Mutating an antibody Fv against an MqsR family toxin

The target was a type II toxin-antitoxin system MqsR family toxin from Lactobacillaceae.

Target sequence: MVNDIEIGMTLARLQTWVARDSFSVVDRQAKHAQAPNRSLIKLAVRDMLKTDFVRKDVDRDRPAEFVWIFITKYGDYYYIKFKFVTGPIKVKFISFHLARK

Starting Fv, with heavy and light chains each numbered sequentially: VH: QVQLQQSGPEDVKPGASVKISCKASGYSFTGPKIEYNWVKQSPGKGLEWLAHILGLVYDDYNPSLKSRATLTVDKSSSTVYLELRSLTSEDSSVYYCARTDYSGDVYAMDYWGQGTTVTVSS VL: DIVMTQTPSSLPVSLGDQASISCRSSQSLQYNEDDSLLEWYLQKPGQSPKLLIYKASNRASGVPDRFSGSGSGTDFTLKISRVEAEDLGIYYCFQNIQRLRTFGAGTKLELK

Co-folded model of the target and the binder:
Amino acid sequence: MVNDIEIGMTLARLQTWVARDSFSVVDRQAKHAQAPNRSLIKLAVRDMLKTDFVRKDVDRDRPAEFVWIFITKYGDYYYIKFKFVTGPIKVKFISFHLARK
Amino acid sequence: QVQLQQSGPEDVKPGASVKISCKASGYSFTGPKIEYNWVKQSPGKGLEWLAHILGLVYDDYNPSLKSRATLTVDKSSSTVYLELRSLTSEDSSVYYCARTDYSGDVYAMDYWGQGTTVTVSS
Amino acid sequence: DIVMTQTPSSLPVSLGDQASISCRSSQSLQYNEDDSLLEWYLQKPGQSPKLLIYKASNRASGVPDRFSGSGSGTDFTLKISRVEAEDLGIYYCFQNIQRLRTFGAGTKLELK
């Protein structure tokens, strides 16, 4: 299990960079047509809790890196998968979508 | 007590579709950290992880399925369905559903259905 | 894709023997400093698989203490200190560290 301190630090890091608009979203959400706009992403991420953490996965292409998975309620539930990246943009959202209706 | 009850055996012809059910009881079906997995076991072969649905909101698939599979959910009956399309003889197998609960420490498939045998014959 | 290599493919035993099964992964399964996401499952004849070991070394609920898992990173071992008839079947290792999860090919524990 990822410990509570690591979850808290990861969430704070994510929230910091998203608030600074330092994130990108994969252009197409493979199975989901309706990615939220950037304003909604910033608000939803601001309200995320440590208890929304599900798990992390080792990145397939970069085994020393992790992909982080949260499911958070912001109105409906959102599936949020992201990683930290190097460069001027610090966060890459691999998935950010609500449950199919 | 947690139980996963699967639908009965299917005999189908090549090119057809099949829809297998996995009904949960004795535990909350809709928890945001509950994952339902599907696992295939071919005759004389081992186990292959096929697909999962996480928190009833995110479904994802093994590329080996070549986009021939769809997971669906009926919340009112606490049932997850696996639909397999364009079946061939290589799809003849036993299919298991299994649950992982990420709200605990186990992080593993701790409950399994009894399996559903699919036979694809001409 | 992470390839899981189990050895041996078949392990003939007498009841009361110690048994040892190896699983090697093509990539590290280390999730954090303490945990490797390596699981062991037993499938008895005519039954569904059952979880034995999670995070390489933790016994699942109801699993007897004669089962022990060890290892980290890429090399893992399942040991049975004294084999009983109910332990016969096929043992699978499984990685749960990446999106695409994979099983080993299995080790059949059978009577000589």

All structures and binding effects here are computed estimates that only experiments could confirm.

The first design set heavy D105->L and light I97->N against the starting Fv, and the predicted advantage lay heavily with that incumbent. Heavy D105 had only grazed target M1, whereas light I97 had rested against target V58 and shared a backbone hydrogen bond with it. The variant could not be placed reliably. Asparagine may have been too polar to partner the valine, though neither mutation was tested alone.

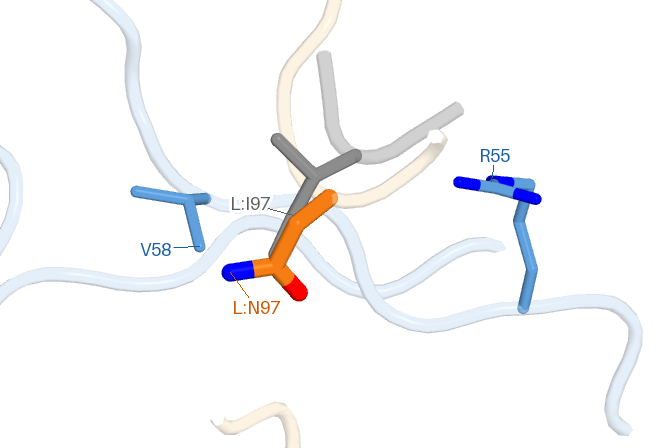
Light I97->N near target R55 and V58, with the old side chain gray, the new one orange and target residues blue. Throughout, dashed lines are the polar contacts of just the one model drawn; only those that persist from model to model count as bonds in the text.

Bearing heavy D59->H and light Q98->F, the Fv was predicted to bind far less strongly. Heavy D59 had formed a salt bridge with target R100, and light Q98 had leaned on target V58. No dependable pose emerged, but histidine could not have supplied the negative charge that suited the arginine.

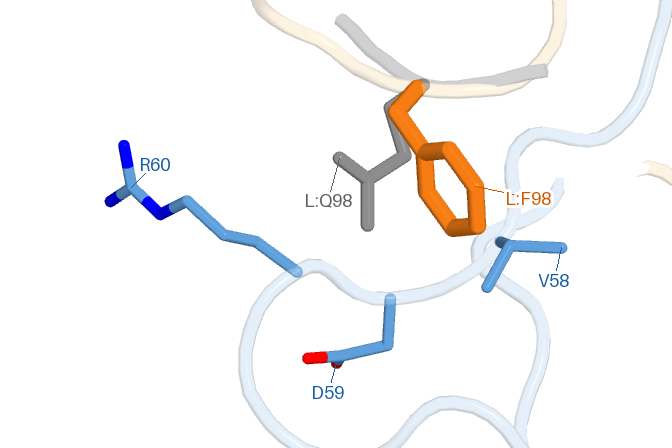
Light Q98->F laid onto the earlier pose, with target V58, D59 and R60.

Light D35->W with light L37->W seemed to diminish predicted affinity. Light D35 had hydrogen-bonded to the backbone of target M1, and light L37 had brushed target R55. The variant's position was uncertain; perhaps the tryptophans were too bulky beside the target's N-terminus.

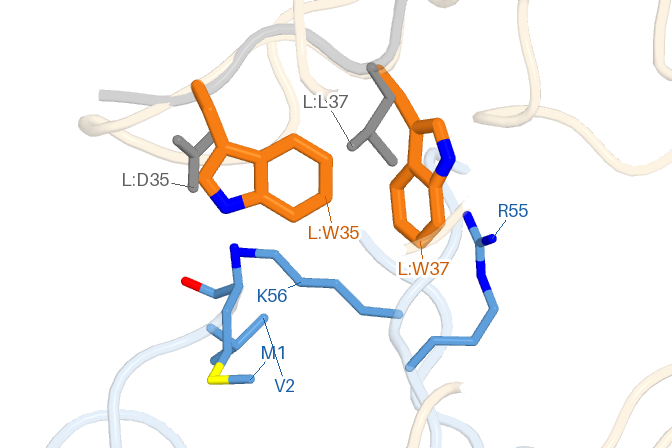
Light L37->W and D35->W laid onto the earlier pose, with target M1, V2, R55 and K56.

The computed effect of light R99->L and light L100->P on binding was a large improvement, making this the incumbent. Light R99 had sat near target R60, positive against positive, whereas the leucine hydrogen-bonded to R60 through its backbone. Light L100 had made no lasting contact, and the proline only skimmed that arginine. Salt bridges appeared from heavy D59 to target K31 and heavy D60 to target R60, and light Q98 bonded to the backbone of target D59. Relief of charge repulsion was a plausible cause, although the proline may also have shaped the loop.

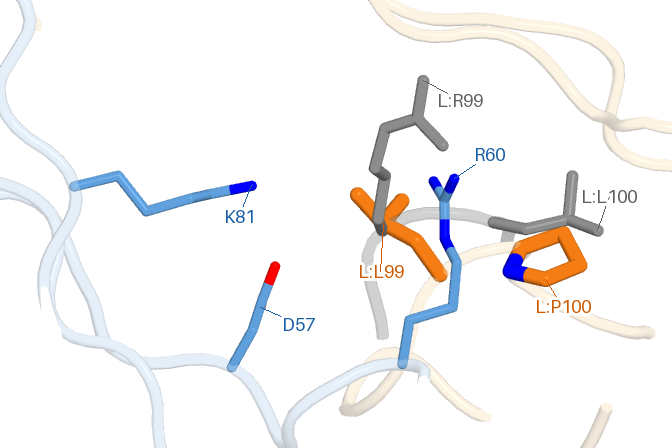
Light R99->L and L100->P with target D57, R60 and K81.

Heavy Y102->F and light I97->Y, placed in the incumbent, shifted predicted binding sharply for the worse. Heavy Y102 had lain against target V54 and R55 and hydrogen-bonded to the arginine, a bond that phenylalanine's ring could not make. Tyrosine at light 97 also meant more bulk beside target V58. Without a trustworthy pose, either remained a suspect.

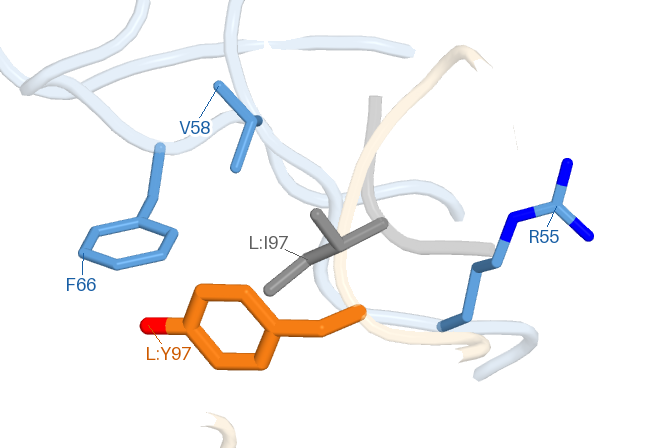
Light I97->Y with target R55, V58 and F66.

Heavy Y107->H and light K55->I against the incumbent gave roughly a tie in predicted binding, and were not kept. Heavy 107 traded its hydrogen bond to the backbone of target V54 for contact with target M1, which light I55 also met more fully than the lysine had. The new contacts may have offset the bond, or it may have mattered little.

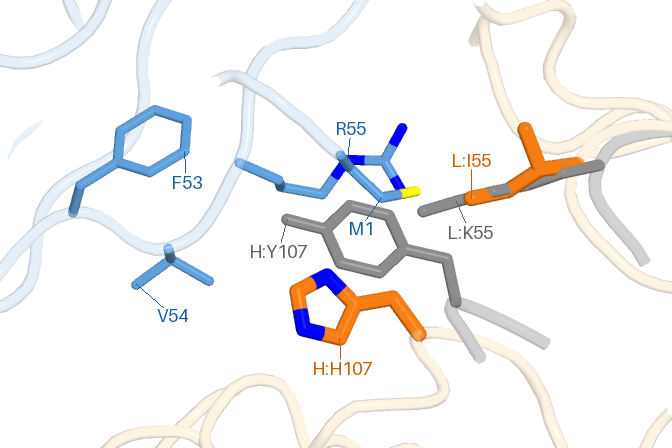
Heavy Y107->H and light K55->I with target M1, F53, V54 and R55.

With heavy Y58->F and light L37->Y, the Fv was expected to bind much less strongly. The ring at heavy 58 left target Y79 and H97 for target K81 and S95, while light Y37 pressed against target R55, which the leucine had just brushed. Contacts gained elsewhere, including a backbone hydrogen bond from heavy G55 to target Y79, did not compensate. Heavy 58 may have needed a polar group to hold its place, or light 37 may have lacked room for a ring.

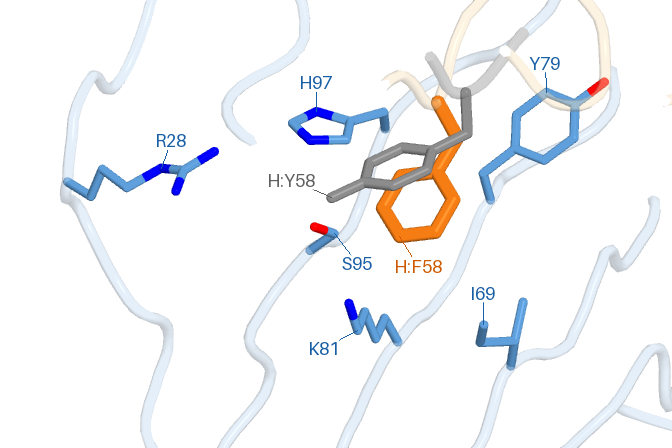
Heavy Y58->F with target Y79, K81, S95 and H97.

Heavy P32->V with heavy V57->I appeared to enhance computed affinity, and the pair was carried forward. Heavy P32 had scarcely reached target I71, but valine settled against both I71 and Y77. Heavy I57 retained the valine's contacts with target Y79 and A99 and added Y77. Fuller coverage of this hydrophobic patch probably outweighed the loss of the salt bridge between heavy D59 and target K31.

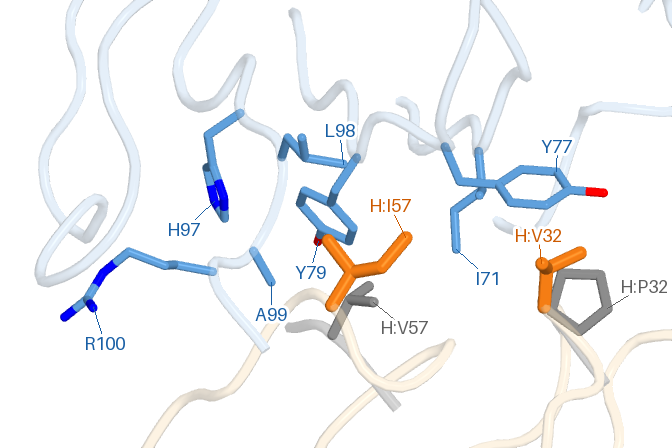
Heavy V57->I and P32->V with target I71, Y77, Y79 and A99.

Judged against the incumbent, the modelled effect of heavy Y102->D and light Y31->M was a large reduction in binding. Heavy Y102 had covered target V54 and R55, and light Y31 had lain along target K56, with hydrogen bonds involving both backbones. No reliable complex resulted. Aspartate might have paired with R55, but removing both rings presumably cost too much contact surface.

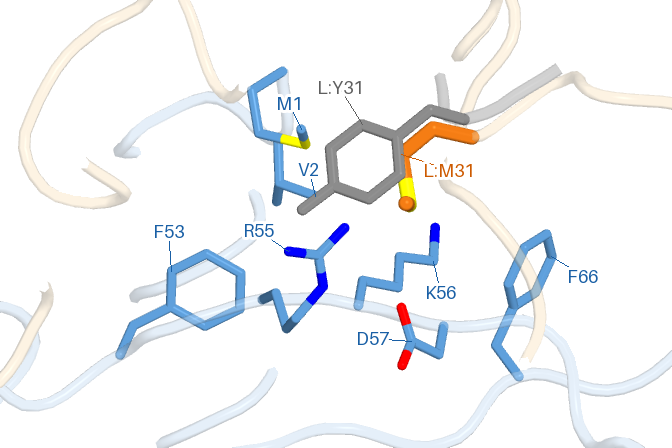
Light Y31->M with target M1, V2, R55 and K56.

Introducing heavy V32->F and light R101->E moved predicted binding strongly in the unfavorable direction, and left the pose unresolved. Heavy V32 had fitted against target I71 and Y77, where phenylalanine may have been too large. Light R101 had been near the like-charged target R55 but also salt-bridged to target D57, so reversing its charge could have exchanged one repulsion for another.

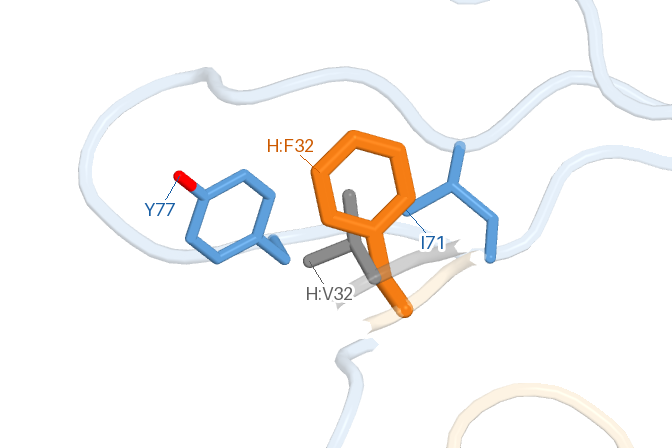
Heavy V32->F with target I71 and Y77.

Between the incumbent and a design with heavy I53->L and heavy I57->M, predicted binding was about even, so the incumbent stayed. Neither residue at heavy 53 engaged the target consistently. Methionine at heavy 57 kept target Y79 and A99 and exchanged Y77 for I71, suggesting that another sizeable hydrophobic side chain could serve there.

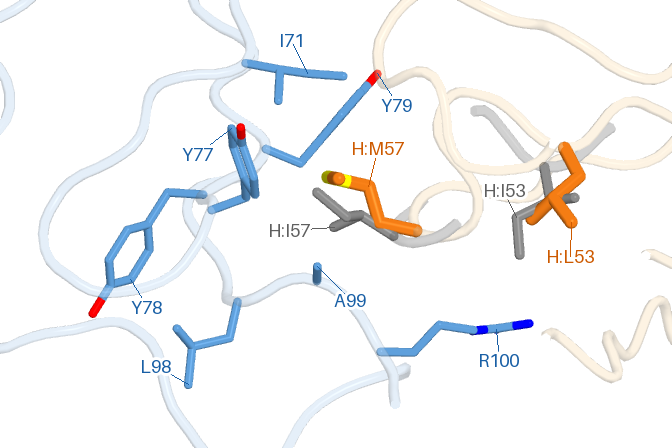
Heavy I57->M and I53->L with target I71, Y77, Y79 and A99.

Carrying heavy L54->F and light R101->P, the Fv was computed to bind far more weakly. Heavy L54 had nestled against target V54 and Y79, and light R101 had paired with target D57. The variant had no well-defined placement. The ring may have crowded the leucine's site, while proline removed the charge and could have distorted the light loop.

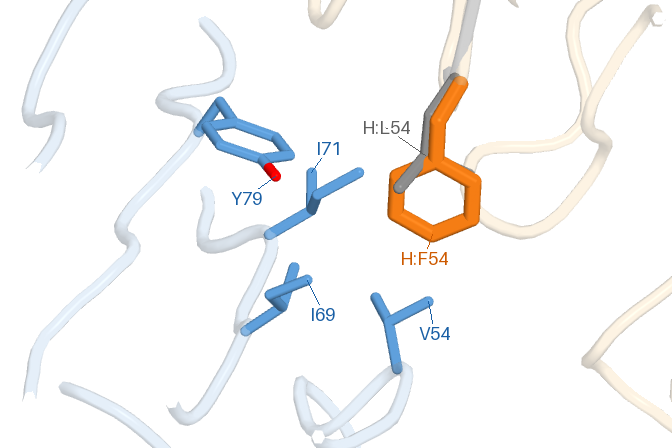
Heavy L54->F laid onto the earlier pose, with target V54, I69, I71 and Y79.

Heavy Y58->H with light S36->N seemed to raise predicted affinity, and this design became the incumbent. Heavy Y58 had contacted target Q29, Y79 and H97 and hydrogen-bonded to target K81. Histidine stayed against Y79 and H97 and hydrogen-bonded to H97 instead. Light 36 made no persistent contact before or after, so the compact polar ring was the likelier contributor, though an indirect effect of the asparagine remained possible.

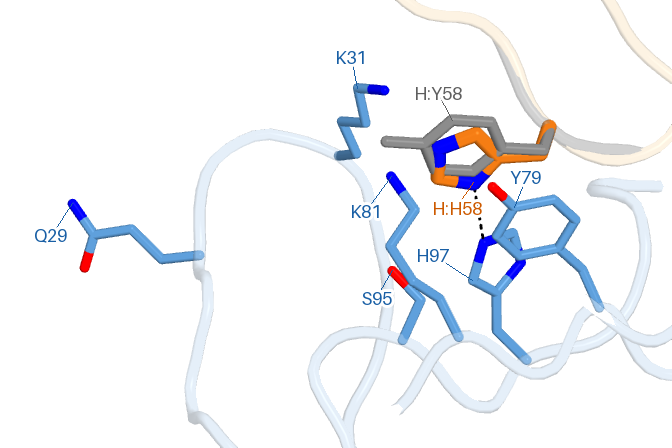
Heavy Y58->H with target Q29, Y79, K81 and H97.

The predicted effect of heavy K33->R and heavy Y107->L on binding was essentially neutral, and neither was retained. Arginine preserved the lysine's hydrogen bonds to the backbone of target T51 and F53, as another long donor might. Heavy L107 lost the bond to target V54 and found no stable replacement, again suggesting that this bond was dispensable.

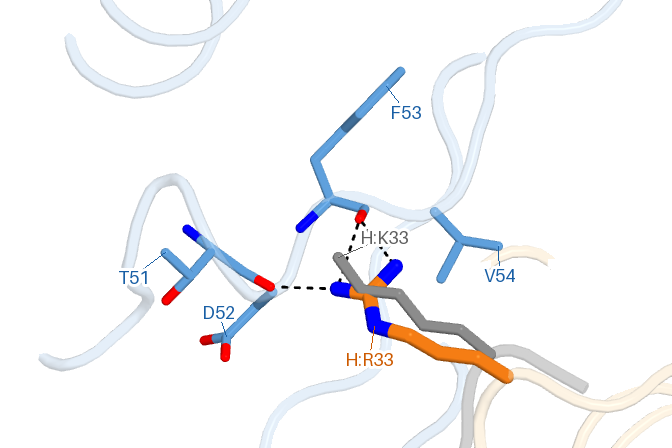
Heavy K33->R with target T51, D52, F53 and V54.

Placed in the incumbent, heavy I57->T and heavy Y102->S shifted modelled binding unfavorably. Threonine kept target I71, Y79 and A99 but lost Y77. Serine gave up the tyrosine's contact and hydrogen bond with target R55 and only grazed V54. Both smaller, polar side chains probably buried less surface, and a backbone hydrogen bond from heavy L71 to target R100 did not make up the difference.

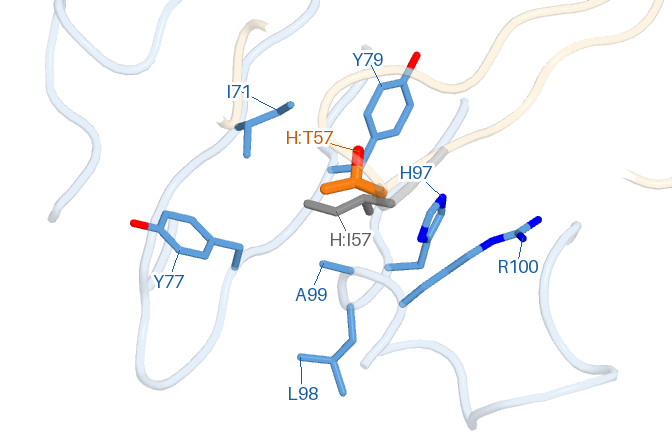
Heavy I57->T with target I71, Y77, Y79 and A99.

For heavy I57->V and light L99->R, both reversions, the predicted binding advantage went to the incumbent. Valine lost target Y77, and heavy L54 came away from target Y79. Light L99 had merely brushed target D57 and R60; arginine formed a salt bridge with D57 but sat near the positive target K81. Thinner hydrophobic contact and renewed repulsion could each have contributed.

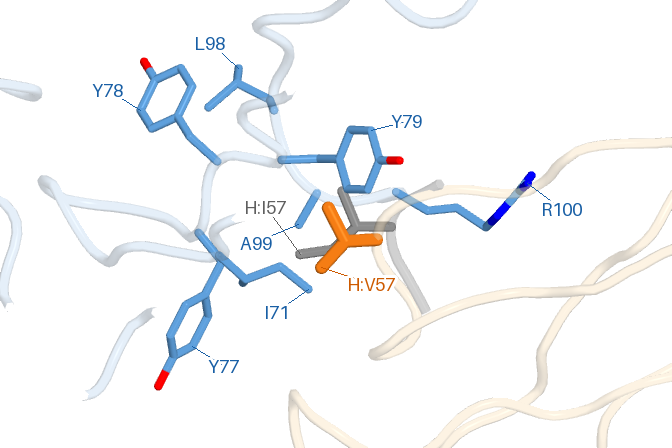
Heavy I57->V with target I71, Y77, Y79 and A99.

Bearing heavy G55->R and heavy Y107->R, the Fv was expected to bind far less strongly. Heavy G55 had hardly met target I71, whereas arginine lay across I71 and Y77, and heavy I57 lost its contact with I71. Heavy R107 kept the bond to the backbone of target V54. Charge intruding on the hydrophobic patch may have been costly, as may an extra positive charge near target R55.

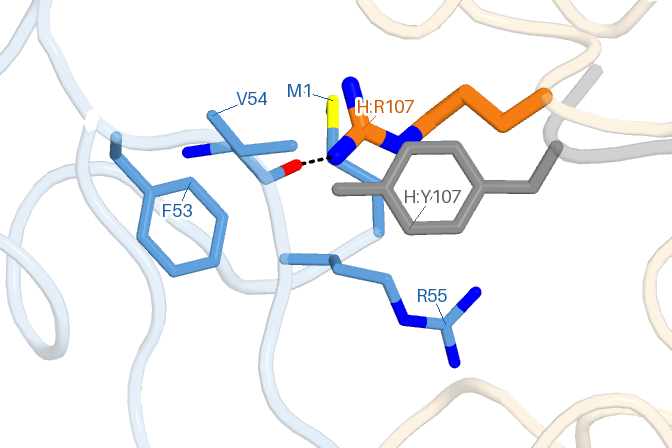
Heavy Y107->R with target M1, F53, V54 and R55.

The best design overall combined heavy P32->V, V57->I and Y58->H with light S36->N, R99->L and L100->P. It was predicted to bind far better than the starting Fv, with a confidently modelled interface.

Final sequence: VH: QVQLQQSGPEDVKPGASVKISCKASGYSFTGVKIEYNWVKQSPGKGLEWLAHILGLIHDDYNPSLKSRATLTVDKSSSTVYLELRSLTSEDSSVYYCARTDYSGDVYAMDYWGQGTTVTVSS VL: DIVMTQTPSSLPVSLGDQASISCRSSQSLQYNEDDNLLEWYLQKPGQSPKLLIYKASNRASGVPDRFSGSGSGTDFTLKISRVEAEDLGIYYCFQNIQLPRTFGAGTKLELK

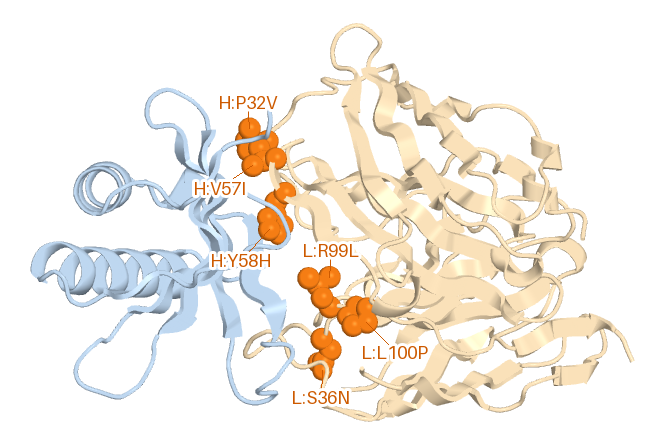
The final complex, with the target pale blue, the Fv pale orange and side chains that differ from the start as orange spheres.

For this target, the predictions favored moderately sized aliphatic side chains over its V54, I71, Y77 and Y79: valine at heavy 32, leucine at heavy 54, and isoleucine or methionine at heavy 57. Beside these they favored histidine at heavy 58 against target H97, an acid at heavy 59 for target R100, and lysine or arginine at heavy 33 for the backbone of target T51 and F53. The target strand from V54 to V58 was best served by tyrosines at heavy 102 and light 31, isoleucine at light 97 and arginine at light 101, with light N96 hydrogen-bonding to target R55. Leucine and proline at light 99 and 100 suited the neighborhood of target R60, while heavy 107 tolerated histidine or leucine.

Because mutations came in pairs, the warnings were inferences. The predictions argued against positive charge at light 99 or heavy 55, large rings at heavy 32, heavy 54 or light 37, and replacing heavy Y102 or light I97.